User: The target is a Pseudoalteromonas porin: MKALSLIGLLFYSGFSMANSHEVSVGFGEFLEIEDGFLGVQYRHYLTELENDGTPYGLQGYLQKSNNFSVGGFKNDDWHLYQADAEFFIGRDWRVAVDVTQFRDDSALFTATRDTIALVQVGRFVSENMQLGVTLIGERSEFDNYGVDERDTETAIAPFFRYTEIDNGVGWDVKMQKVAADIDFWQIHAGYYLAKNWQISASARLREDDFDQSVVELQTDYWFSSQSALKFGIGSALDDGGINTITLIYTQRF

The starting nanobody is: EVQLVESGGGLVQAGGSLRLSCAASGFKVRISVMTWYRQAPGKEREWVAAIDPGGNGEYADSVKGRFTISRDNSKNTVYLQMNSLKPEDTAVYYCNVKKIGIDGYLRDYWGQGTQVTVSS

Folding the sequences together gives this model.
């Protein structure tokens, strides 16, 4: 593992606040990419998170704290930039947005760009359940004088989320069906063994080619209310072995 | 759906020429980096040539000066013109594009390949 000394400087300087900021550093692999990405993300919670017995990793959602993040990730050939925001409006509504851009900066050619944006609008229909719709857009473009040279794909996905936590223990389950050129399901089931420990499984199931579906297993462990390690492994169903590894450290302050 | 279909392979004598085609669907070739690879029996798949959206081509040293990559945007098709073919060029030739899917995954897409056989 290659260490990033710059991240140590960031952690040492930010020790004065309680639970409004997060810095994450990690390594992650995508299927079909030869090298994994190494990167950094910053998240700001607009309402300070309280240690109220709920799971540390779910406090933003359960306490309905508006938040945003920005991140940058790279390998030898690619740069990835990401931003997201999550807004809780009144008691009943949630809006989330995410924009991710991939740049191919391989030594052979100037950058092409692929941008994925989503907007998720949900309504809390009970304390434990959110229902809604995700709108997704993908745009591929070439950065040569900025004209109408682009491909666009869009999708719509009804979704639900069921979250039931009692004394730091319980379930967080998300599911959506994406209606796109190729339909697929995204399913995530997380279980909190304690407020400081989650295990989870995720699947992306392709209807047109089930063998290209992906499954992931993850664990998220908080050593304190402020520091955590997430580890994950993933596999495509046609390979049967471990294809990807994720390792993320998070420092909250 | 992204699909790539190669054609134009065959048997040719050394010194001869072939033109390979890669018909693409589900995306615009004009704004993509399109790549040709080849794989000889018992060897790893090797990079041969690529064309960027601006029309600029790049080539592996082993084929430079003999192969030309081009495209026809109206047909959404990429070509590999192979001249002065050598027995060492015998391989299955694959067309490739890398794209970010709407599911957020970066994926390679490959055609099924077309066989090129160069006899001496």
């Amino acid at each position: 593992m290659k260490a990033l000394s710059l991240i140590g400087l960031l952690f040492y300087s930010g020790f004065s606040m309680a639970n409004s900021h997060e810095v994450s550093v990690g390594f992650g692999e995508f299927l079909e990419i030869e090298d994994g990405f190494l990167g950094v993300q910053y998240r700001h919670y607009l309402t300070e998170l309280e240690n109220d017995g709920t799971p540390y990793g779910l406090q933003g959602y359960l306490q309905k704290s508006n938040n945003f993040s920005v991140g940058g990730f790279k390998n030898d050939d690619w740069h990835l930039y990401q931003a997201d925001a999550e807004f809780f409006i009144g008691r009943d509504w949630r809006v989330a947005v995410d924009v991710t851009q991939f740049r191919d900066d391989s030594a052979l050619f100037t950058a092409t760009r692929d941008t994925i944006a989503l907007v998720q609008v949900g309504r809390f229909v009970s304390e434990n359940m959110q229902l809604g719709v995700t709108l997704i857009g993908e745009r591929s473009e070439f950065d040569n004088y900025g004209v109408d040279e682009r491909d666009t794909e869009t999708a719509i996905a009804p979704f639900f989320r069921y979250t039931e936590i009692d004394n730091g223990v319980g379930w967080d389950v998300k599911m959506q069906k994406v209606a796109a050129d190729i339909d697929f399901w995204q399913i995530h089931a997380g279980y909190y063994l304690a407020k400081n420990w989650q295990i989870s499984a995720s699947a992306r199931l392709r209807e047109d080619d089930f063998d290209q579906s992906v499954v992931e297993l993850q664990t998220d462990y908080w050593f304190s209310s402020q520091s955590a390690l997430k580890f994950g492994i993933g596999s495509a169903l046609d390979d049967g072995g471990i294809n990807t590894i994720t390792l993320i450290y998070t420092q909250r302050f | 759906e992204v699909q790539l279909v190669e054609s134009g392979g065959g048997l040719v004598q050394a010194g001869g020429s072939l033109r390979l085609s890669c018909a693409a669907s589900g995306f615009k070739v004009r704004i993509s980096v399109m790549t040709w690879y080849r794989q000889a029996p018992g060897k790893e798949r090797e990079w041969v040539a690529a064309i960027d959206p601006g029309g600029n081509g790049e080539y592996a040293d082993s084929v430079k000066g003999r192969f030309t990559i081009s495209r026809d945007n109206s047909k959404n098709t990429v070509y590999l013109q192979m001249n002065s073919l050598k027995p060492e060029d015998t391989a299955v030739y694959y067309c490739n594009v890398k794209k970010i899917g709407i599911d957020g995954y970066l994926r390679d897409y490959w055609g099924q390949g077309t066989q090129v056989t160069v006899s001496s």

Model: Every structure and outcome here is a model prediction, not an experimental result.

User: Assume A50L is introduced into the binder. Is binding predicted to drop?

Model: No, it's predicted to rise, making this the current lead. The starting nanobody has no reliable placement, whereas L50 in CDR2 grazes target S106 and A107. Such light contact hardly explains the gain.

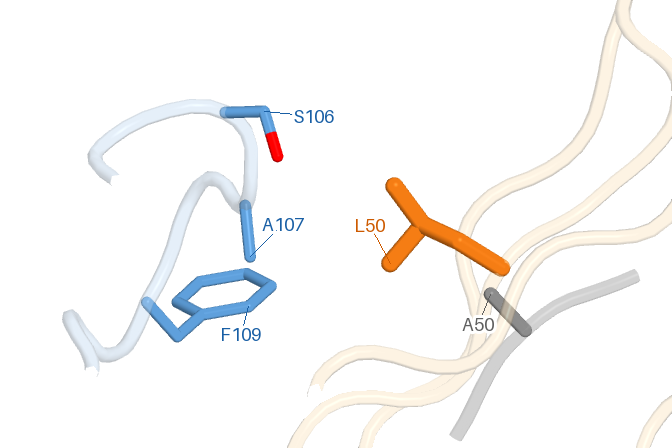
A50L near target S106, A107 and F109, with the old side chain gray, the new one orange and target residues blue. Each close-up shows one of several predicted models, with close polar atoms joined by dashes; the text goes by what most predictions agree on, which may be fewer bonds.

User: Can you tell me whether adding S32M damages the interface?

Model: Yes, predicted binding suffers, so the lead stands. S32 in CDR1 only brushes target T112, and with methionine the binder's placement becomes uncertain.

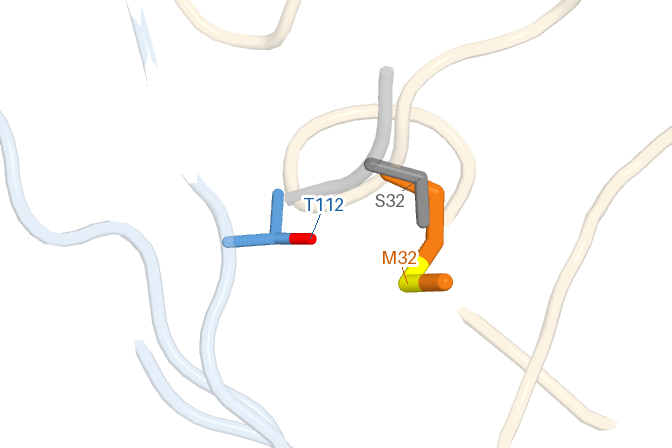
S32M beside target T112.

User: Can I order I100L without worrying about losing binding?

Model: Yes, binding is expected to improve, and this becomes the current lead. In CDR3, leucine keeps isoleucine's packing against target F102, D114 and I116, adding target T100 and a backbone hydrogen bond to D114. Its different branching may fit these strands better.

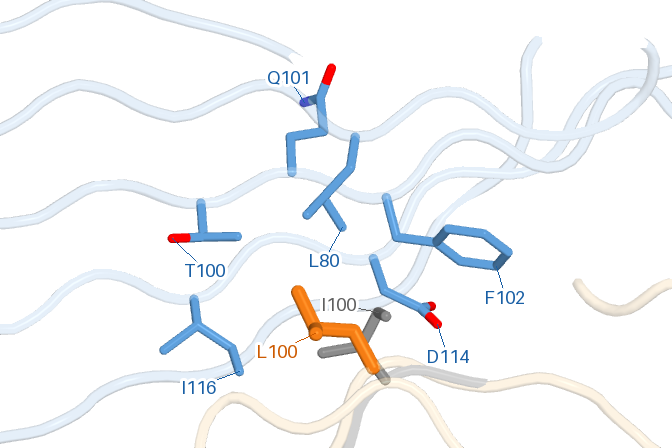
I100L among target T100, F102, D114 and I116.

User: With V33S+P53G+I102L, is binding tightened or loosened?

Model: Loosened greatly, by the look of the prediction, so the lead stays. Beforehand, binder V33 skims the target around D104, P53 rests on target T110, T112 and F142, and I102 lies against a target patch including I136 and E153. The variant has no dependable placement, and no single mutation can be blamed.

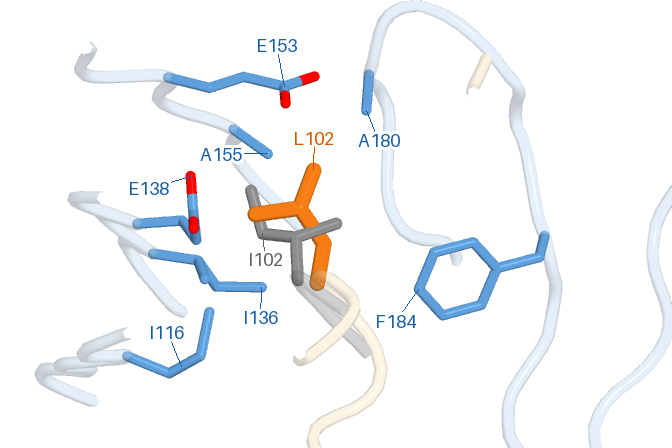
I102L near target I136, E138 and E153.

User: Assume E58L+D103Y is introduced. Is binding predicted to drop?

Model: Yes, it's predicted to drop sharply, and neither is kept. In the lead, E58 in CDR2 hydrogen-bonds to the backbone of target L108. D103 in CDR3 meets target F184 and R204, its backbone bonding to Q186 and R204. Replacing both acids leaves no convincing complex.

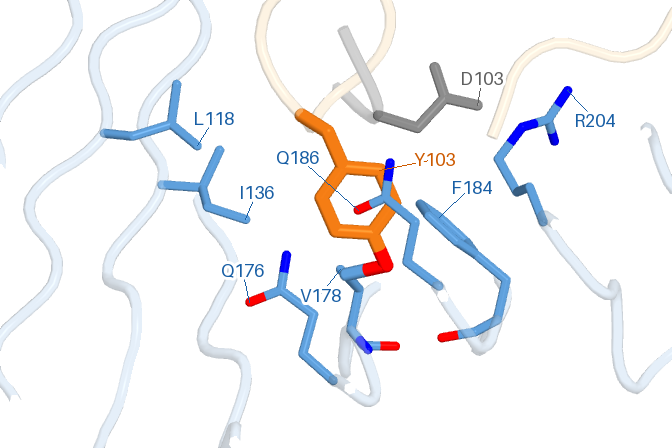
D103Y near target F184, Q186 and R204.

User: Would you be able to tell me whether K28H+P53Y damages the interface?

Model: Yes, modelled binding suffers badly, so the lead is unchanged. Binder K28 in CDR1 hydrogen-bonds with target R150 and D151, while P53 in CDR2 sits against target T110, T112 and F142. The variant cannot be placed reliably. Histidine may lack lysine's reach, or tyrosine may crowd proline's site.

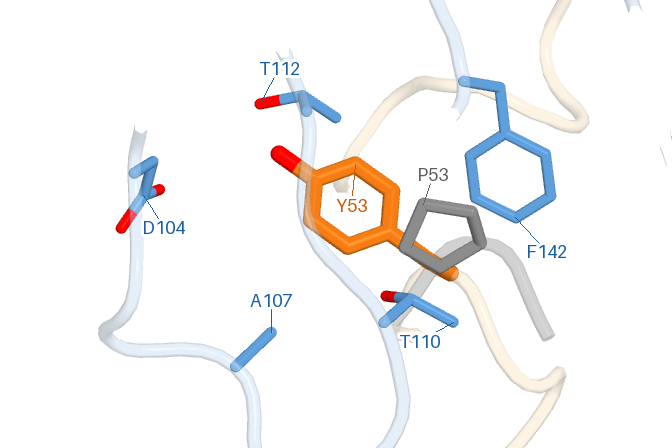
P53Y near target T110, T112 and F142.

User: Can I order D52N without losing binding?

Model: No, binding is expected to drop, so aspartate stays. Both side chains at this CDR2 position touch target T110, but asparagine loses the hydrogen bond to it. The charged carboxylate is plausibly the better acceptor.

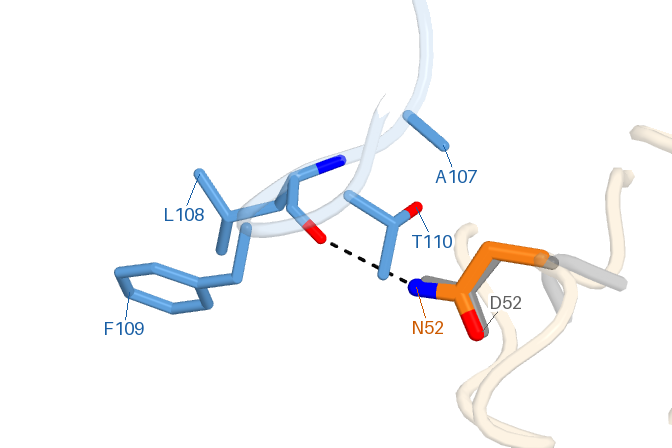
D52N beside target F109 and T110.

User: With D103Y alone, is binding tightened or loosened?

Model: Loosened, according to the prediction, and it is set aside. Tyrosine retains the contact with target F184 and the backbone bond to Q186, but loses target R204 as the binder shifts. An acid probably suits that arginine's neighborhood better than a bulky ring.

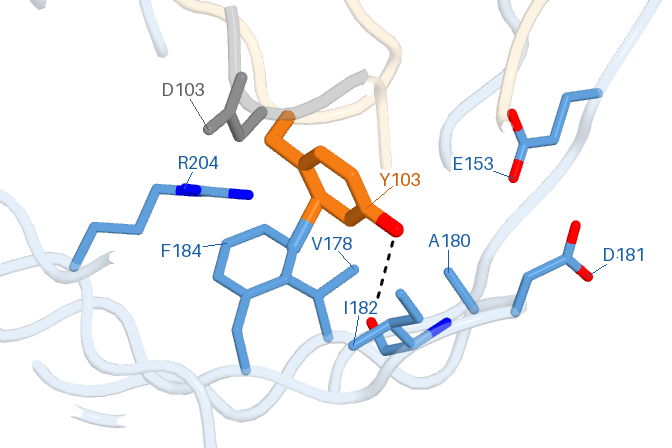
D103Y with target I182, F184 and R204.

User: Assume P53G+D108L is introduced. Is binding predicted to drop?

Model: No, it's predicted to rise, and both join the current lead. Binder G53 gives up most of proline's packing. In CDR3, however, D108 scarcely reaches target E32 and I33, whereas leucine settles against target F30 and I33. Trading an acid near a glutamate for hydrophobic contact may drive the gain, though neither mutation is tested alone.

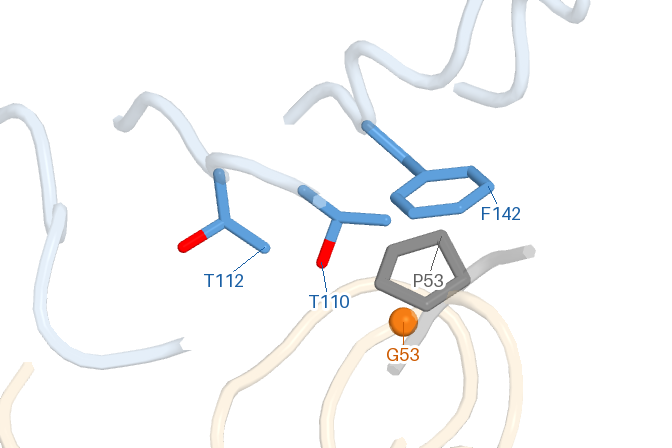
P53G near target T110, T112 and F142.

User: Can you tell me whether K99N+L100Y damages the interface?

Model: Yes, predicted binding suffers severely, so the lead holds. Binder K99 forms a salt bridge with target D114 and a hydrogen bond to S140, while binder L100 nestles against target F102 and I116. The variant has no trustworthy placement. Lost charge, excess bulk or both could be responsible.

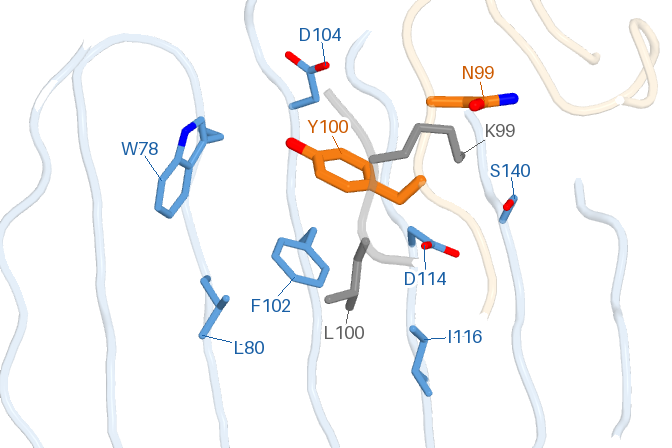
K99N+L100Y among target F102, D114, I116 and S140.

User: Can I order V33K+K98I+Y105I without worrying about binding?

Model: No, computed binding drops, and none is carried forward. Binder K33 gains a salt bridge to target D104, but I98 loses lysine's bridge to target D35 and its packing on W78, keeping only F102. Binder I105 loses tyrosine's contact with target E216. Together, the losses seem to outweigh the new charge pair.

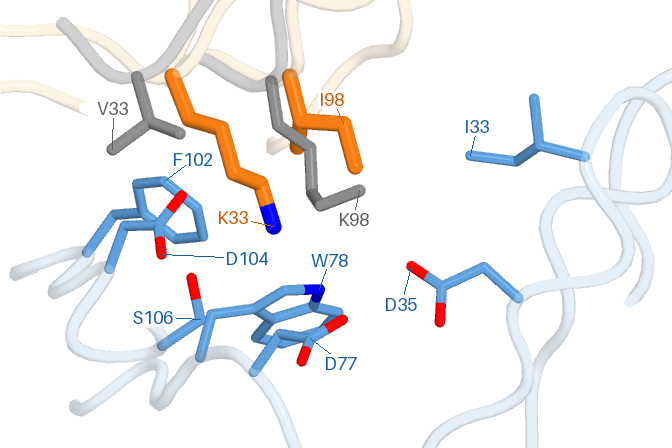
V33K and K98I near target D35, W78, F102 and D104.

User: With S32M+V33S+I102L, is binding tightened or loosened?

Model: Tightened, going by the prediction, so this becomes the current lead. Binder M32 packs against target F102 and T112, where serine made little contact. Binder S33 replaces valine's packing on target D104 with a hydrogen bond, and L102 keeps target I136, E153 and F184 while losing E138. All three appear in earlier, poorer variants, so their value seems to depend on the surrounding sequence.

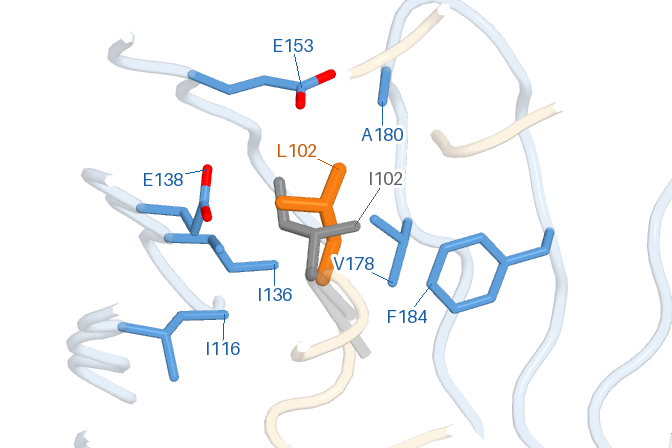
I102L among target I136, E153 and F184.

User: Assume I31W+Y109L is introduced. Is binding predicted to drop?

Model: Yes, it's predicted to drop steeply, and the lead remains. I31 in CDR1 fits against target S140 to F142 and E149 to D151. Tryptophan keeps the backbone bond to target T112 and adds a hydrogen bond to E149, but packs only against F142 and E149. Binder K28 also loses its salt bridge, suggesting that the large ring disturbs this corner. Binder position 109 has little contact either way.

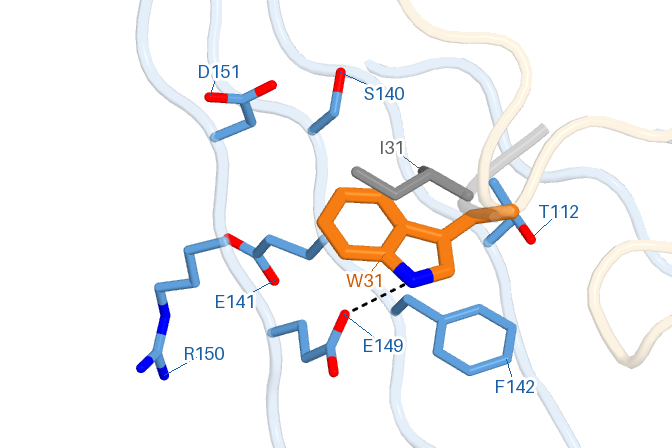
I31W near target T112, F142, E149 and D151.

User: Would you be able to tell me whether K28I+L108N damages the interface?

Model: Yes, modelled binding suffers heavily, so neither is kept. Binder I28 still touches target D151 but loses lysine's salt bridge to E149 and hydrogen bond to the R150 backbone. Binder N108 merely brushes target E32 and I33, giving up leucine's packing on F30 and I33. Either loss could matter.

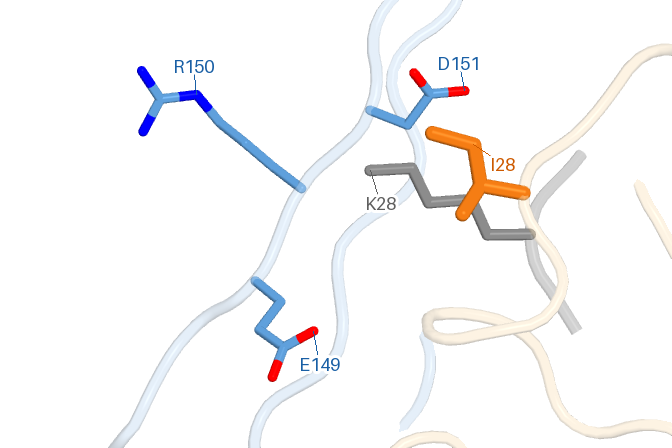
K28I beside target E149, R150 and D151.

User: Which design is best overall?

Model: The one carrying S32M+V33S+A50L+P53G+I100L+I102L+D108L is predicted to bind far better than the start, with a confidently modelled interface.

Its sequence is: EVQLVESGGGLVQAGGSLRLSCAASGFKVRIMSMTWYRQAPGKEREWVALIDGGGNGEYADSVKGRFTISRDNSKNTVYLQMNSLKPEDTAVYYCNVKKLGLDGYLRLYWGQGTQVTVSS

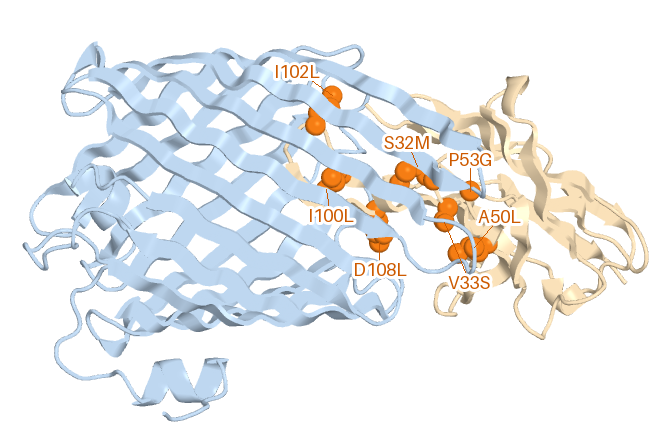
The final complex, with the target pale blue, the binder pale orange and side chains that differ from the start as orange spheres.

User: What does this target want from a binder?

Model: The predictions favor medium-sized hydrophobic side chains on the target's nonpolar patches, with lysines meeting nearby acids. In CDR3, L100 covers target F102 and I116, L102 covers target I136 and F184, L106 meets target W78 and L80, and L108 meets target F30 and I33. In CDR1, I31 and M32 lie against target F142 and F102, respectively.

For polar contacts, binder K28 pairs with target E149, K98 with target D35, and K99 with target D114 and E138. Binder D103 supplies an acid for target R204, and S33 a hydroxyl for target D104.

The predictions discourage removing those lysines, putting asparagine at binder 52 or 108, and placing large aromatics at binder 31, 53, 100 or 103. Apart from D52N and D103Y, these warnings rest on combined mutations, so each position's share is uncertain.